Client: The target is N-acetyl-gamma-glutamyl-phosphate reductase from Staphylococcus epidermidis: MHISIVGITGYTGLELLRLALNHPHVTVSSIHATKEVGVQISDIFPHLKGIFDKEIQVFDSEFIMTHSDLVFFATPSGVAKDLSKNFVKNNFPVIDLSGDHRLSPDVYLKWYKKSPCTVDIQKRFTYGLSEVMNISHRNRFIANPGCYATATELALYPIISNHLIRVDSIIVDAKSGLTGAGKKLNQSSHYVNVNNNYVTYKLNKHQHIPEIVQTLQFFNKSLQNIQFSTSLIPVNRGIVATIYTRLENGVKINQIESTYKDVYKNKPFIRIKDGLPQLNEVIGTNYTDIGFVYNETTGVLTISSVIDNLIKGAAGQAIQNMNLMFNFDETDGLILAPLYI

The starting minibinder is: DYEKMIKVKSLEEAEKIAREILAEFNADFDELLKESPDIIYGKVDKYDDDDDDYVLLSVDAKDPEDPSIEYTVLLIINDDGDIYLYVSIDDFDN

Modelled complex:
Amino acid sequence: MHISIVGITGYTGLELLRLALNHPHVTVSSIHATKEVGVQISDIFPHLKGIFDKEIQVFDSEFIMTHSDLVFFATPSGVAKDLSKNFVKNNFPVIDLSGDHRLSPDVYLKWYKKSPCTVDIQKRFTYGLSEVMNISHRNRFIANPGCYATATELALYPIISNHLIRVDSIIVDAKSGLTGAGKKLNQSSHYVNVNNNYVTYKLNKHQHIPEIVQTLQFFNKSLQNIQFSTSLIPVNRGIVATIYTRLENGVKINQIESTYKDVYKNKPFIRIKDGLPQLNEVIGTNYTDIGFVYNETTGVLTISSVIDNLIKGAAGQAIQNMNLMFNFDETDGLILAPLYI
Amino acid sequence: DYEKMIKVKSLEEAEKIAREILAEFNADFDELLKESPDIIYGKVDKYDDDDDDYVLLSVDAKDPEDPSIEYTVLLIINDDGDIYLYVSIDDFDN
Repeated sequence: MHISIVGITGYTGLELLRLALNHPHVTVSSIHATKEVGVQISDIFPHLKGIFDKEIQVFDSEFIMTHSDLVFFATPSGVAKDLSKNFVKNNFPVIDLSGDHRLSPDVYLKWYKKSPCTVDIQKRFTYGLSEVMNISHRNRFIANPGCYATATELALYPIISNHLIRVDSIIVDAKSGLTGAGKKLNQSSHYVNVNNNYVTYKLNKHQHIPEIVQTLQFFNKSLQNIQFSTSLIPVNRGIVATIYTRLENGVKINQIESTYKDVYKNKPFIRIKDGLPQLNEVIGTNYTDIGFVYNETTGVLTISSVIDNLIKGAAGQAIQNMNLMFNFDETDGLILAPLYI
Repeated sequence: DYEKMIKVKSLEEAEKIAREILAEFNADFDELLKESPDIIYGKVDKYDDDDDDYVLLSVDAKDPEDPSIEYTVLLIINDDGDIYLYVSIDDFDN
């Protein structure tokens, strides 16, 4: 099977390439960007010398459809909604890792502050959180979930959908490594400003909030809002989502554990831990590790969910969705040992 | 159907080329701008994980006489300051 990657020079595009090179059934036919067009990718990223080399091409949808079976968009917000139109028109498979197809047009405009796609196009996309949504060969167009959204939704889905918690009590404290802010150089990503620093940003304003609420509300209509803080922490990769909530009346903690294990028992990338997970247990992998502790004194359930933001939170989820769409083994290209350090 | 992505020197050059391409399809860029939804140029906040400096302009509009024809004009700026113009004309009836 042949694929094309649009947005190859970003962290997510490079991670897609790395995972695709490890995939037993996939060949990368073309790579596209608006940066370094006409240059061999190994001349820009020397770690690829002897492993993979292709010239970076300008975007051309006809070329992509002629030379590949699937296109990935790892582009900034506002790009894929325009560049994907010819693929959608021709029923050519698309996995969009941006937020451009996750939300209805009016919600996208409110949160992203950019021109949205049309309703007719947006409705053709399926939200690709594959542990929660049914992804199969019938799906042609995937809106890949956001990284904070992935960690948060996987942590909350079992207990929200089974009505085990008070949905008005949900507080999320999500923390991301710096690659979650992208490659663009700015003062907030400068070494002296991020090293030994911890920064809360976009408090209750992060653009992953609407996709989290939308997804979880589908399974429990009582959910209206969440308290959602996001922070940058001084690591390259990873997300830790710490979630505080209260149990619904009459719910016991052993119901919580059994529900997580039952819901995720056949999901190869979800691990329910005894105790709280650590970030270094998942970095470099497509796993989500989830653990929780109940404080009987306060009546608060604390849930911790950890992922690699570039893999399970981005490129790994996209490859997982591709595997399901094309009837490959769901884990093809995604079985990687963690780096630990 | 038409699609092209072009590196341009400036916003003025991008607008000129967009007008010329659209005129070959009997479309008026200034009228399409009036039909476009809100045009938003994103900025990266000090502690922002958003990379939306890439989009300077996005115009999506239907042909006023044939709503099956859609026009797209997109201006992208990359992190080196290079500007790209994307123009497409799509007929959704075929």

Consultant: Nothing here is measured in a lab; structures and outcomes alike are computed predictions.

Client: The first mutant has arginine in place of Lys46, a loop residue touching target Ser188, and leucine in place of Asn78, a strand residue hydrogen-bonded to target Thr34's backbone. Is predicted binding up, down or flat?

Consultant: Far down. The binder cannot be placed on the target with confidence. Leucine's side chain cannot hydrogen-bond, which may matter, but either mutation could be responsible.

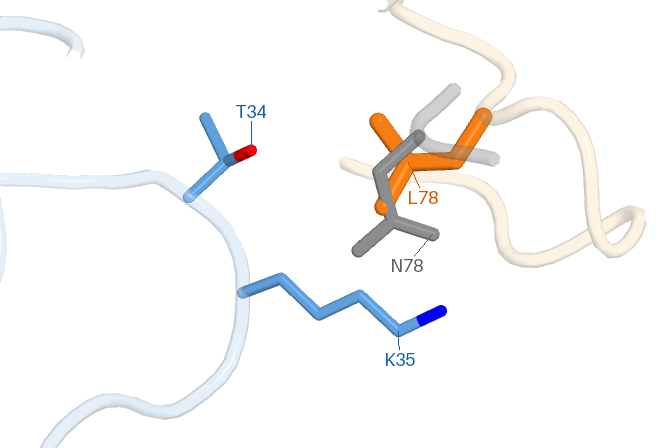
Leucine in place of binder Asn78 near target Thr34 and Lys35, with the old side chain gray, the new orange and target residues blue. Throughout, dashed lines are the polar contacts of just the one model drawn; the text goes by what most predictions agree on, which may be fewer bonds.

Client: Take glutamine in place of Asn78, plus valine in place of Ile39, a loop residue without steady target contact. How does that compare with the start?

Consultant: It is predicted to bind far more weakly, again with no reliable placement. Glutamine keeps the amide but is longer, so the bond to target Thr34 may depend on exact reach.

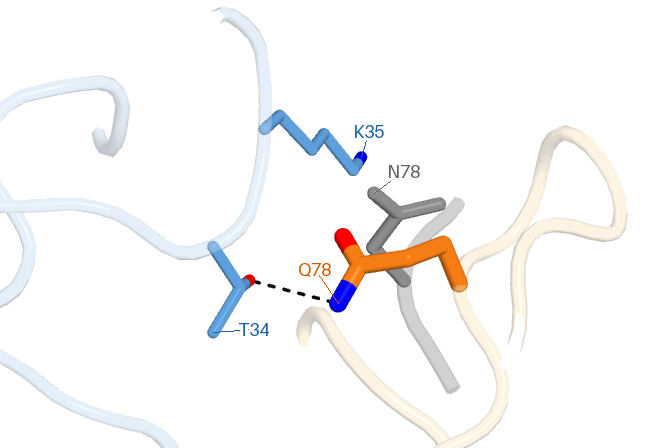
Glutamine in place of binder Asn78, with target Thr34 and Lys35.

Client: Before I order arginine in place of Lys46 with tryptophan in place of Ile76, whose strand position meets target Val79, do they hurt?

Consultant: Yes, predicted binding suffers badly. Arg46 bonds to target Ser188 through the backbone, and Trp76 touches target Thr34, Pro76 and Val79. Elsewhere, though, binder Glu3 and Met5 lose contacts. The bulky ring may shift the binder, though arginine could also be to blame.

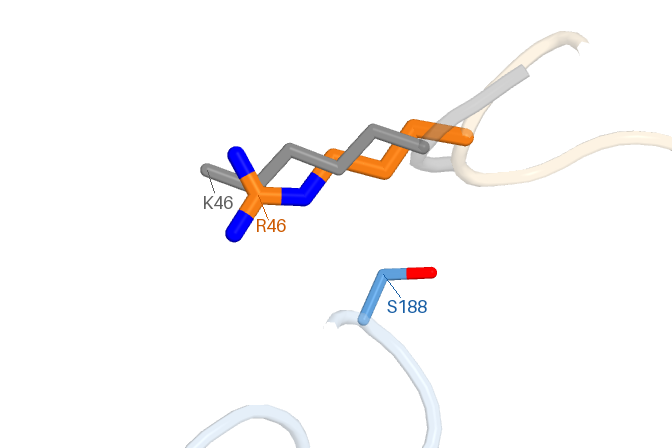
Arginine in place of binder Lys46, with target Ser188.

Client: Next is tryptophan in place of both Tyr84 and Phe92. The strand tyrosine touches target Thr34 and bonds to its backbone; the loop phenylalanine rests against target Lys89. Up, down or flat?

Consultant: Up in the prediction, making this the best design so far. Trp84 keeps the hydrogen bond and also reaches target Val37 and Val58, while Trp92 spreads over target Lys85, Lys89 and Ile121. Binder Glu70 gains a salt bridge to target Lys85, although Met5 and Ile76 lose contacts. The larger rings probably cover more nonpolar surface, including the lysines' carbon chains. Both carry forward, and their shares cannot be separated.

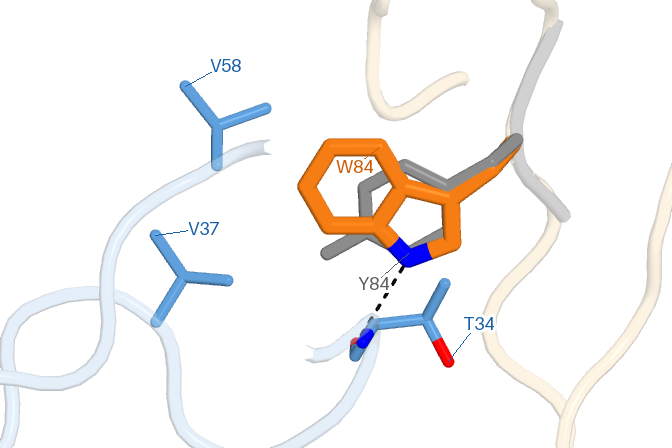
Tryptophan in place of binder Tyr84, with target Thr34, Val37 and Val58.

Client: Now try glutamine in place of Asp53 and tyrosine in place of Asp60. The first, in a loop, pairs with target Lys184. The second, on a strand, pairs with target Lys81 and Lys85 and bonds to Ser115, close to the target's like-charged Asp82. How does this mutant compare?

Consultant: It is modelled to bind more weakly than the best design so far. Gln53 has no steady partner, Tyr60 merely touches target Thr118, and binder Glu70 and Trp92 let go of target Lys85. Removing negative charge opposite these lysines is the likely cost.

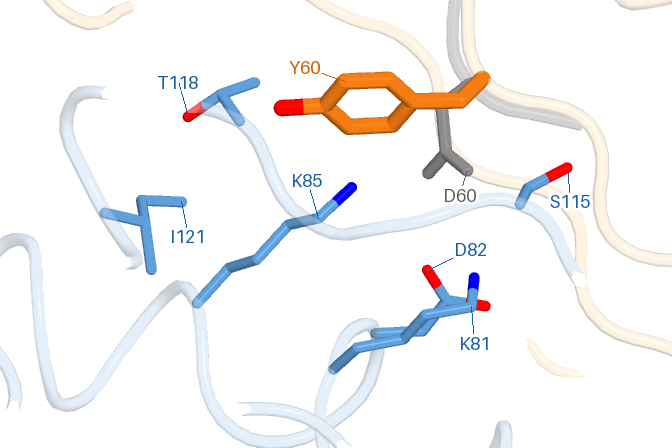
Tyrosine in place of binder Asp60, with target Lys81, Asp82, Lys85 and Thr118.

Client: Is there harm in valine in place of Ile39 with phenylalanine in place of Tyr54? That loop tyrosine bonds to target Thr34 and touches Pro76 and Val79.

Consultant: No, the prediction is essentially neutral, so neither is kept. Val39 makes no steady contact, and Phe54 retains only target Pro76, suggesting the hydroxyl is dispensable. Valine's apparent harmlessness also points to Gln78 as the cause of the second mutant's setback.

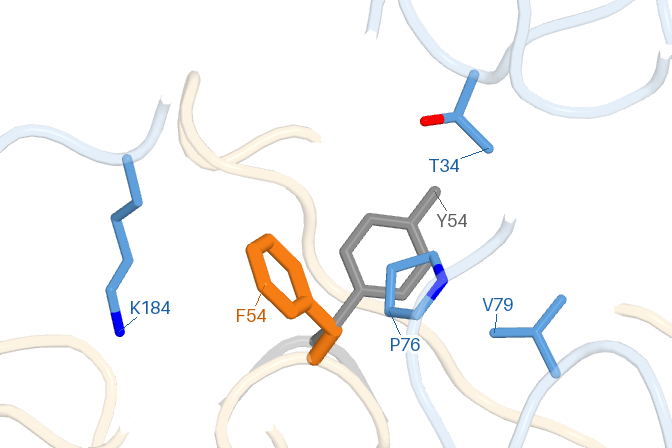
Phenylalanine in place of binder Tyr54, with target Thr34, Pro76 and Val79.

Client: Consider two loop mutations: glutamine in place of Val44, which now lacks steady contact, and glutamine in place of Asp80, near the target's like-charged Glu36. Which way does binding go?

Consultant: It is predicted to stay flat, and both are dropped. Gln44 grazes target Lys184, while Gln80 touches target Lys35 and bonds to Glu36. Any relief from repulsion may be offset by binder Asp79 losing its contact with target Lys184.

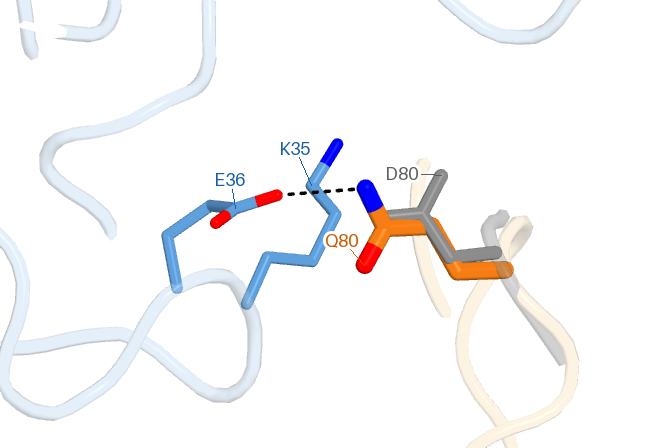
Glutamine in place of binder Asp80, with target Lys35 and Glu36.

Client: On the binder's strands, Glu3 hydrogen-bonds to target Ser61 beside the target's acidic Asp60, and Asp82 brushes target Thr34. Describe the mutant with methionine in place of Glu3 and glutamate in place of Asp82.

Consultant: Its expected binding matches the best design so far, which stands. Met3 lies against target Phe59 and Asp60, and Glu82 only skims target Thr34 and Lys35. Nonpolar contact and less repulsion may balance the hydrogen bonds lost here and elsewhere.

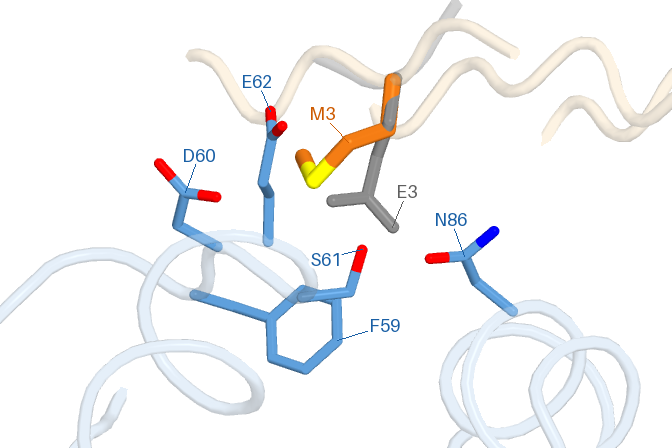
Methionine in place of binder Glu3, with target Phe59, Asp60 and Ser61.

Client: Would it hurt to have alanine in place of Glu3, with phenylalanine in place of Tyr41, a loop residue without steady contact?

Consultant: No, it is computed to be about neutral, and neither is retained. Ala3 hardly reaches target Ser61 and Asn86, and Phe41 finds no steady partner. Glu3's hydrogen bonds seem to contribute little overall.

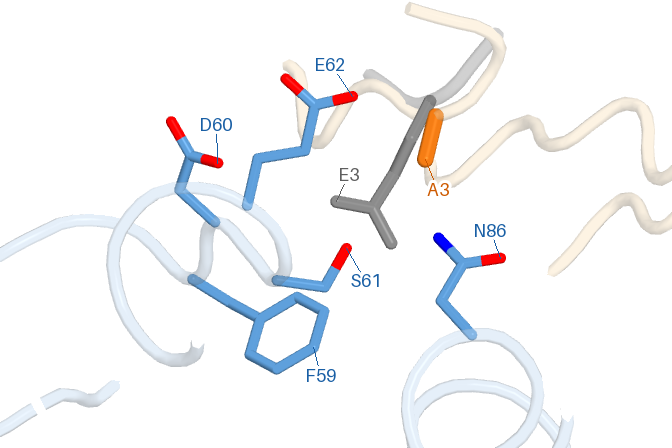
Alanine in place of binder Glu3, with target Ser61 and Asn86.

Client: What about aspartate in place of Glu3, and glutamate in place of Asp48, which forms a salt bridge from its loop to target Lys202? Up, down or flat?

Consultant: Flat in the prediction, so nothing carries forward. Asp3 still bonds to target Ser61, and Glu48 touches target Lys202 without the bridge. Binder position 3 appears tolerant of very different side chains, and this particular bridge looks optional.

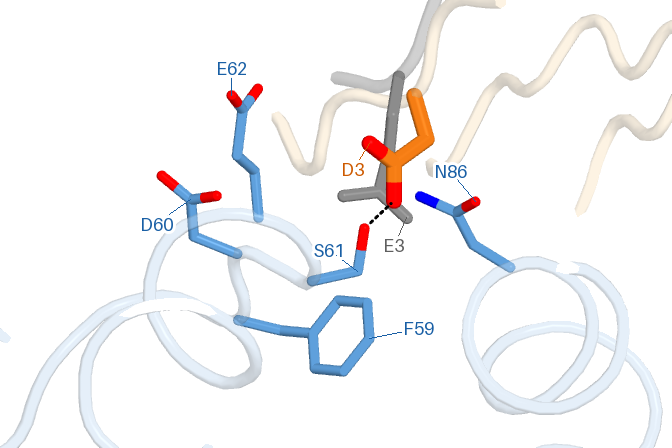
Aspartate in place of binder Glu3, with target Asp60 and Ser61.

Client: Try valine in place of Ile39 with glutamate in place of Asp79, a loop residue that pairs with target Lys35 and touches Lys184. How does it compare?

Consultant: It is predicted to bind much as the best design so far does, and is set aside. Val39 again lacks steady contact. Glu79 loses target Lys184 but keeps the bridge to Lys35, probably because a flexible lysine accommodates either acid.

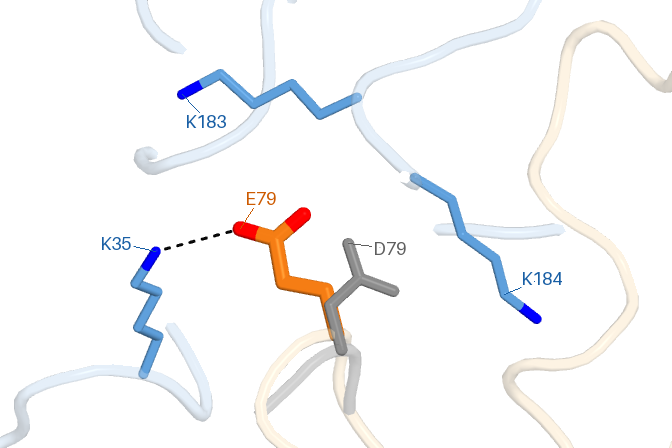
Glutamate in place of binder Asp79, with target Lys35 and Lys184.

Client: Asp53 pairs with target Lys184, and Asn78 now bonds to target Thr34's backbone and side chain while touching Lys35. Does glutamine in place of Asp53 with serine in place of Asn78 do harm?

Consultant: Yes, modelled binding suffers. Gln53 scarcely meets target Lys184, and Ser78 touches target Thr34 without hydrogen bonds, perhaps being too short. Every mutant altering either position fares worse, though neither is ever changed alone.

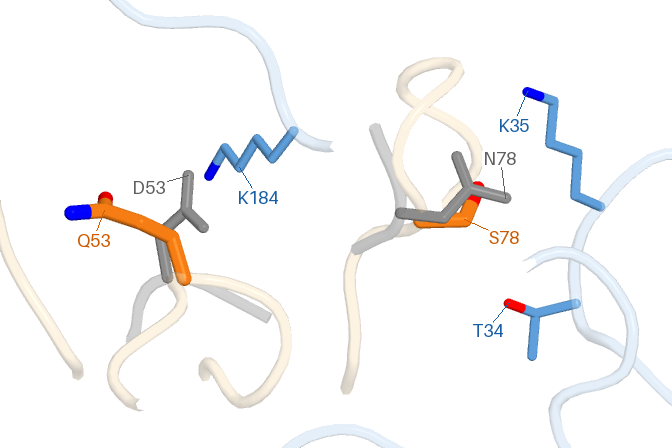
Serine in place of binder Asn78 and glutamine in place of Asp53, with target Thr34, Lys35 and Lys184.

Client: Take two strand mutations: glutamine in place of Ser58, which bonds to target Lys81 and Asp82, and leucine in place of Asp90, which just brushes target Asn86 and Lys89. Up, down or flat?

Consultant: Predicted binding is up, and this becomes the best design so far. Gln58 gives up target Lys81, keeps Asp82 and bonds to the backbones of Gly78 and Ser115. Leu90 settles against the target helix at Lys85 and Asn86, and binder Val55 gains target Lys114. The amide's longer reach and leucine's nonpolar contact are both plausible reasons, and the two carry forward together.

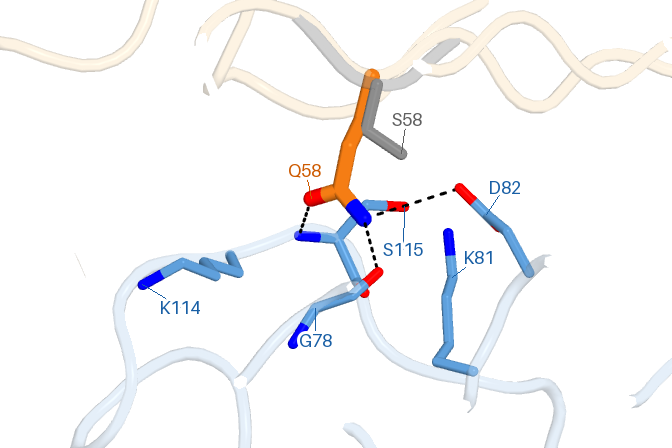
Glutamine in place of binder Ser58, with target Gly78, Lys81, Asp82 and Ser115.

Client: Loop residue Val55 touches target Gly78 and Lys114, and strand residue Tyr86 lies against target Phe59 and Leu83. Describe isoleucine in place of Val55 with phenylalanine in place of Tyr86.

Consultant: Expected binding is about the same, so neither is adopted. Both keep their partners, Phe86 adds target Asp82, and binder Lys46 and Tyr47 gain target Ser188. The contacts do not explain why these additions bring no benefit.

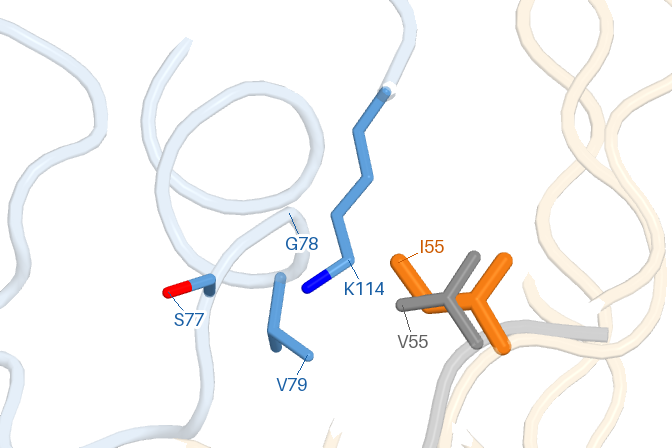
Isoleucine in place of binder Val55, with target Gly78 and Lys114.

Client: Before I order phenylalanine in place of Tyr86 with threonine in place of Pro37, a loop residue without steady contact, is there a cost?

Consultant: No, the predicted effect is essentially neutral, and neither is kept. Thr37 grazes target Ser115, and binder Asp49 loses its bridge to target Lys202. Phe86 still meets target Phe59 and Leu83, suggesting the ring suffices without a hydroxyl.

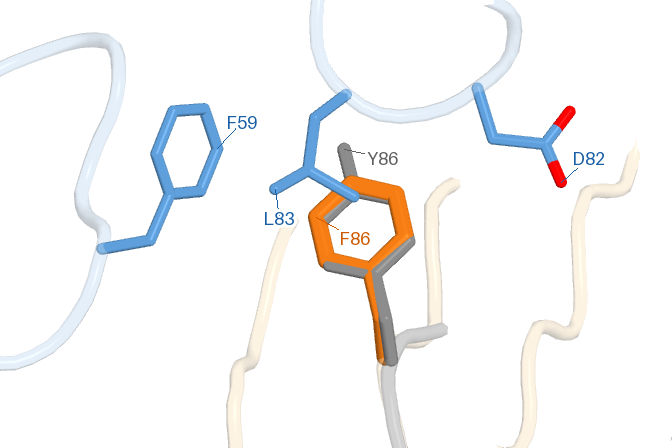
Phenylalanine in place of binder Tyr86, with target Phe59 and Leu83.

Client: Which design is best overall?

Consultant: The one combining Gln58, Trp84, Leu90 and Trp92. It is predicted to bind far better than the start, with a confidently modelled interface: DYEKMIKVKSLEEAEKIAREILAEFNADFDELLKESPDIIYGKVDKYDDDDDDYVLLQVDAKDPEDPSIEYTVLLIINDDGDIWLYVSILDWDN

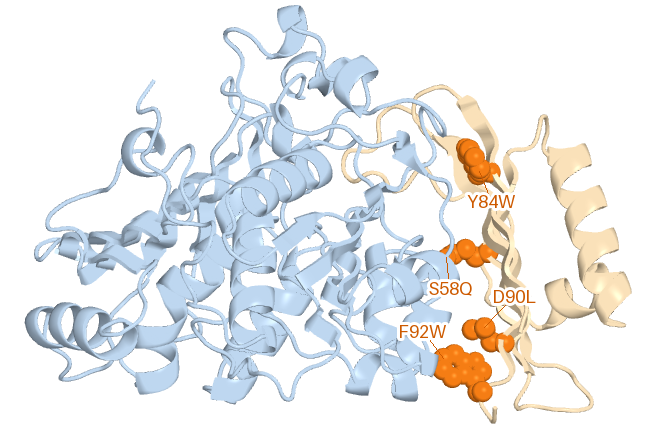
The final complex, with the target pale blue, the binder pale orange and side chains that differ from the start as orange spheres.

Client: So what does this target want from a binder?

Consultant: The predictions favor broad nonpolar contact supported by acids and well-placed amides. That means binder Trp84 against target Thr34, Val37 and Val58, an aromatic ring at 86 against target Phe59 and Leu83, and Leu90 and Trp92 along the target helix bearing Lys85 and Lys89. They favor binder Asn78 bonding to target Thr34, Gln58 reaching the target's loop backbones, and Asp53 and Asp60 facing target Lys184, Lys81 and Lys85.

They argue against replacing Asn78, neutralizing those aspartates, or introducing Trp76 or Arg46, though paired mutations leave individual blame uncertain. Binder positions 3 and 39, and the hydroxyls of Tyr54 and Tyr86, appear forgiving.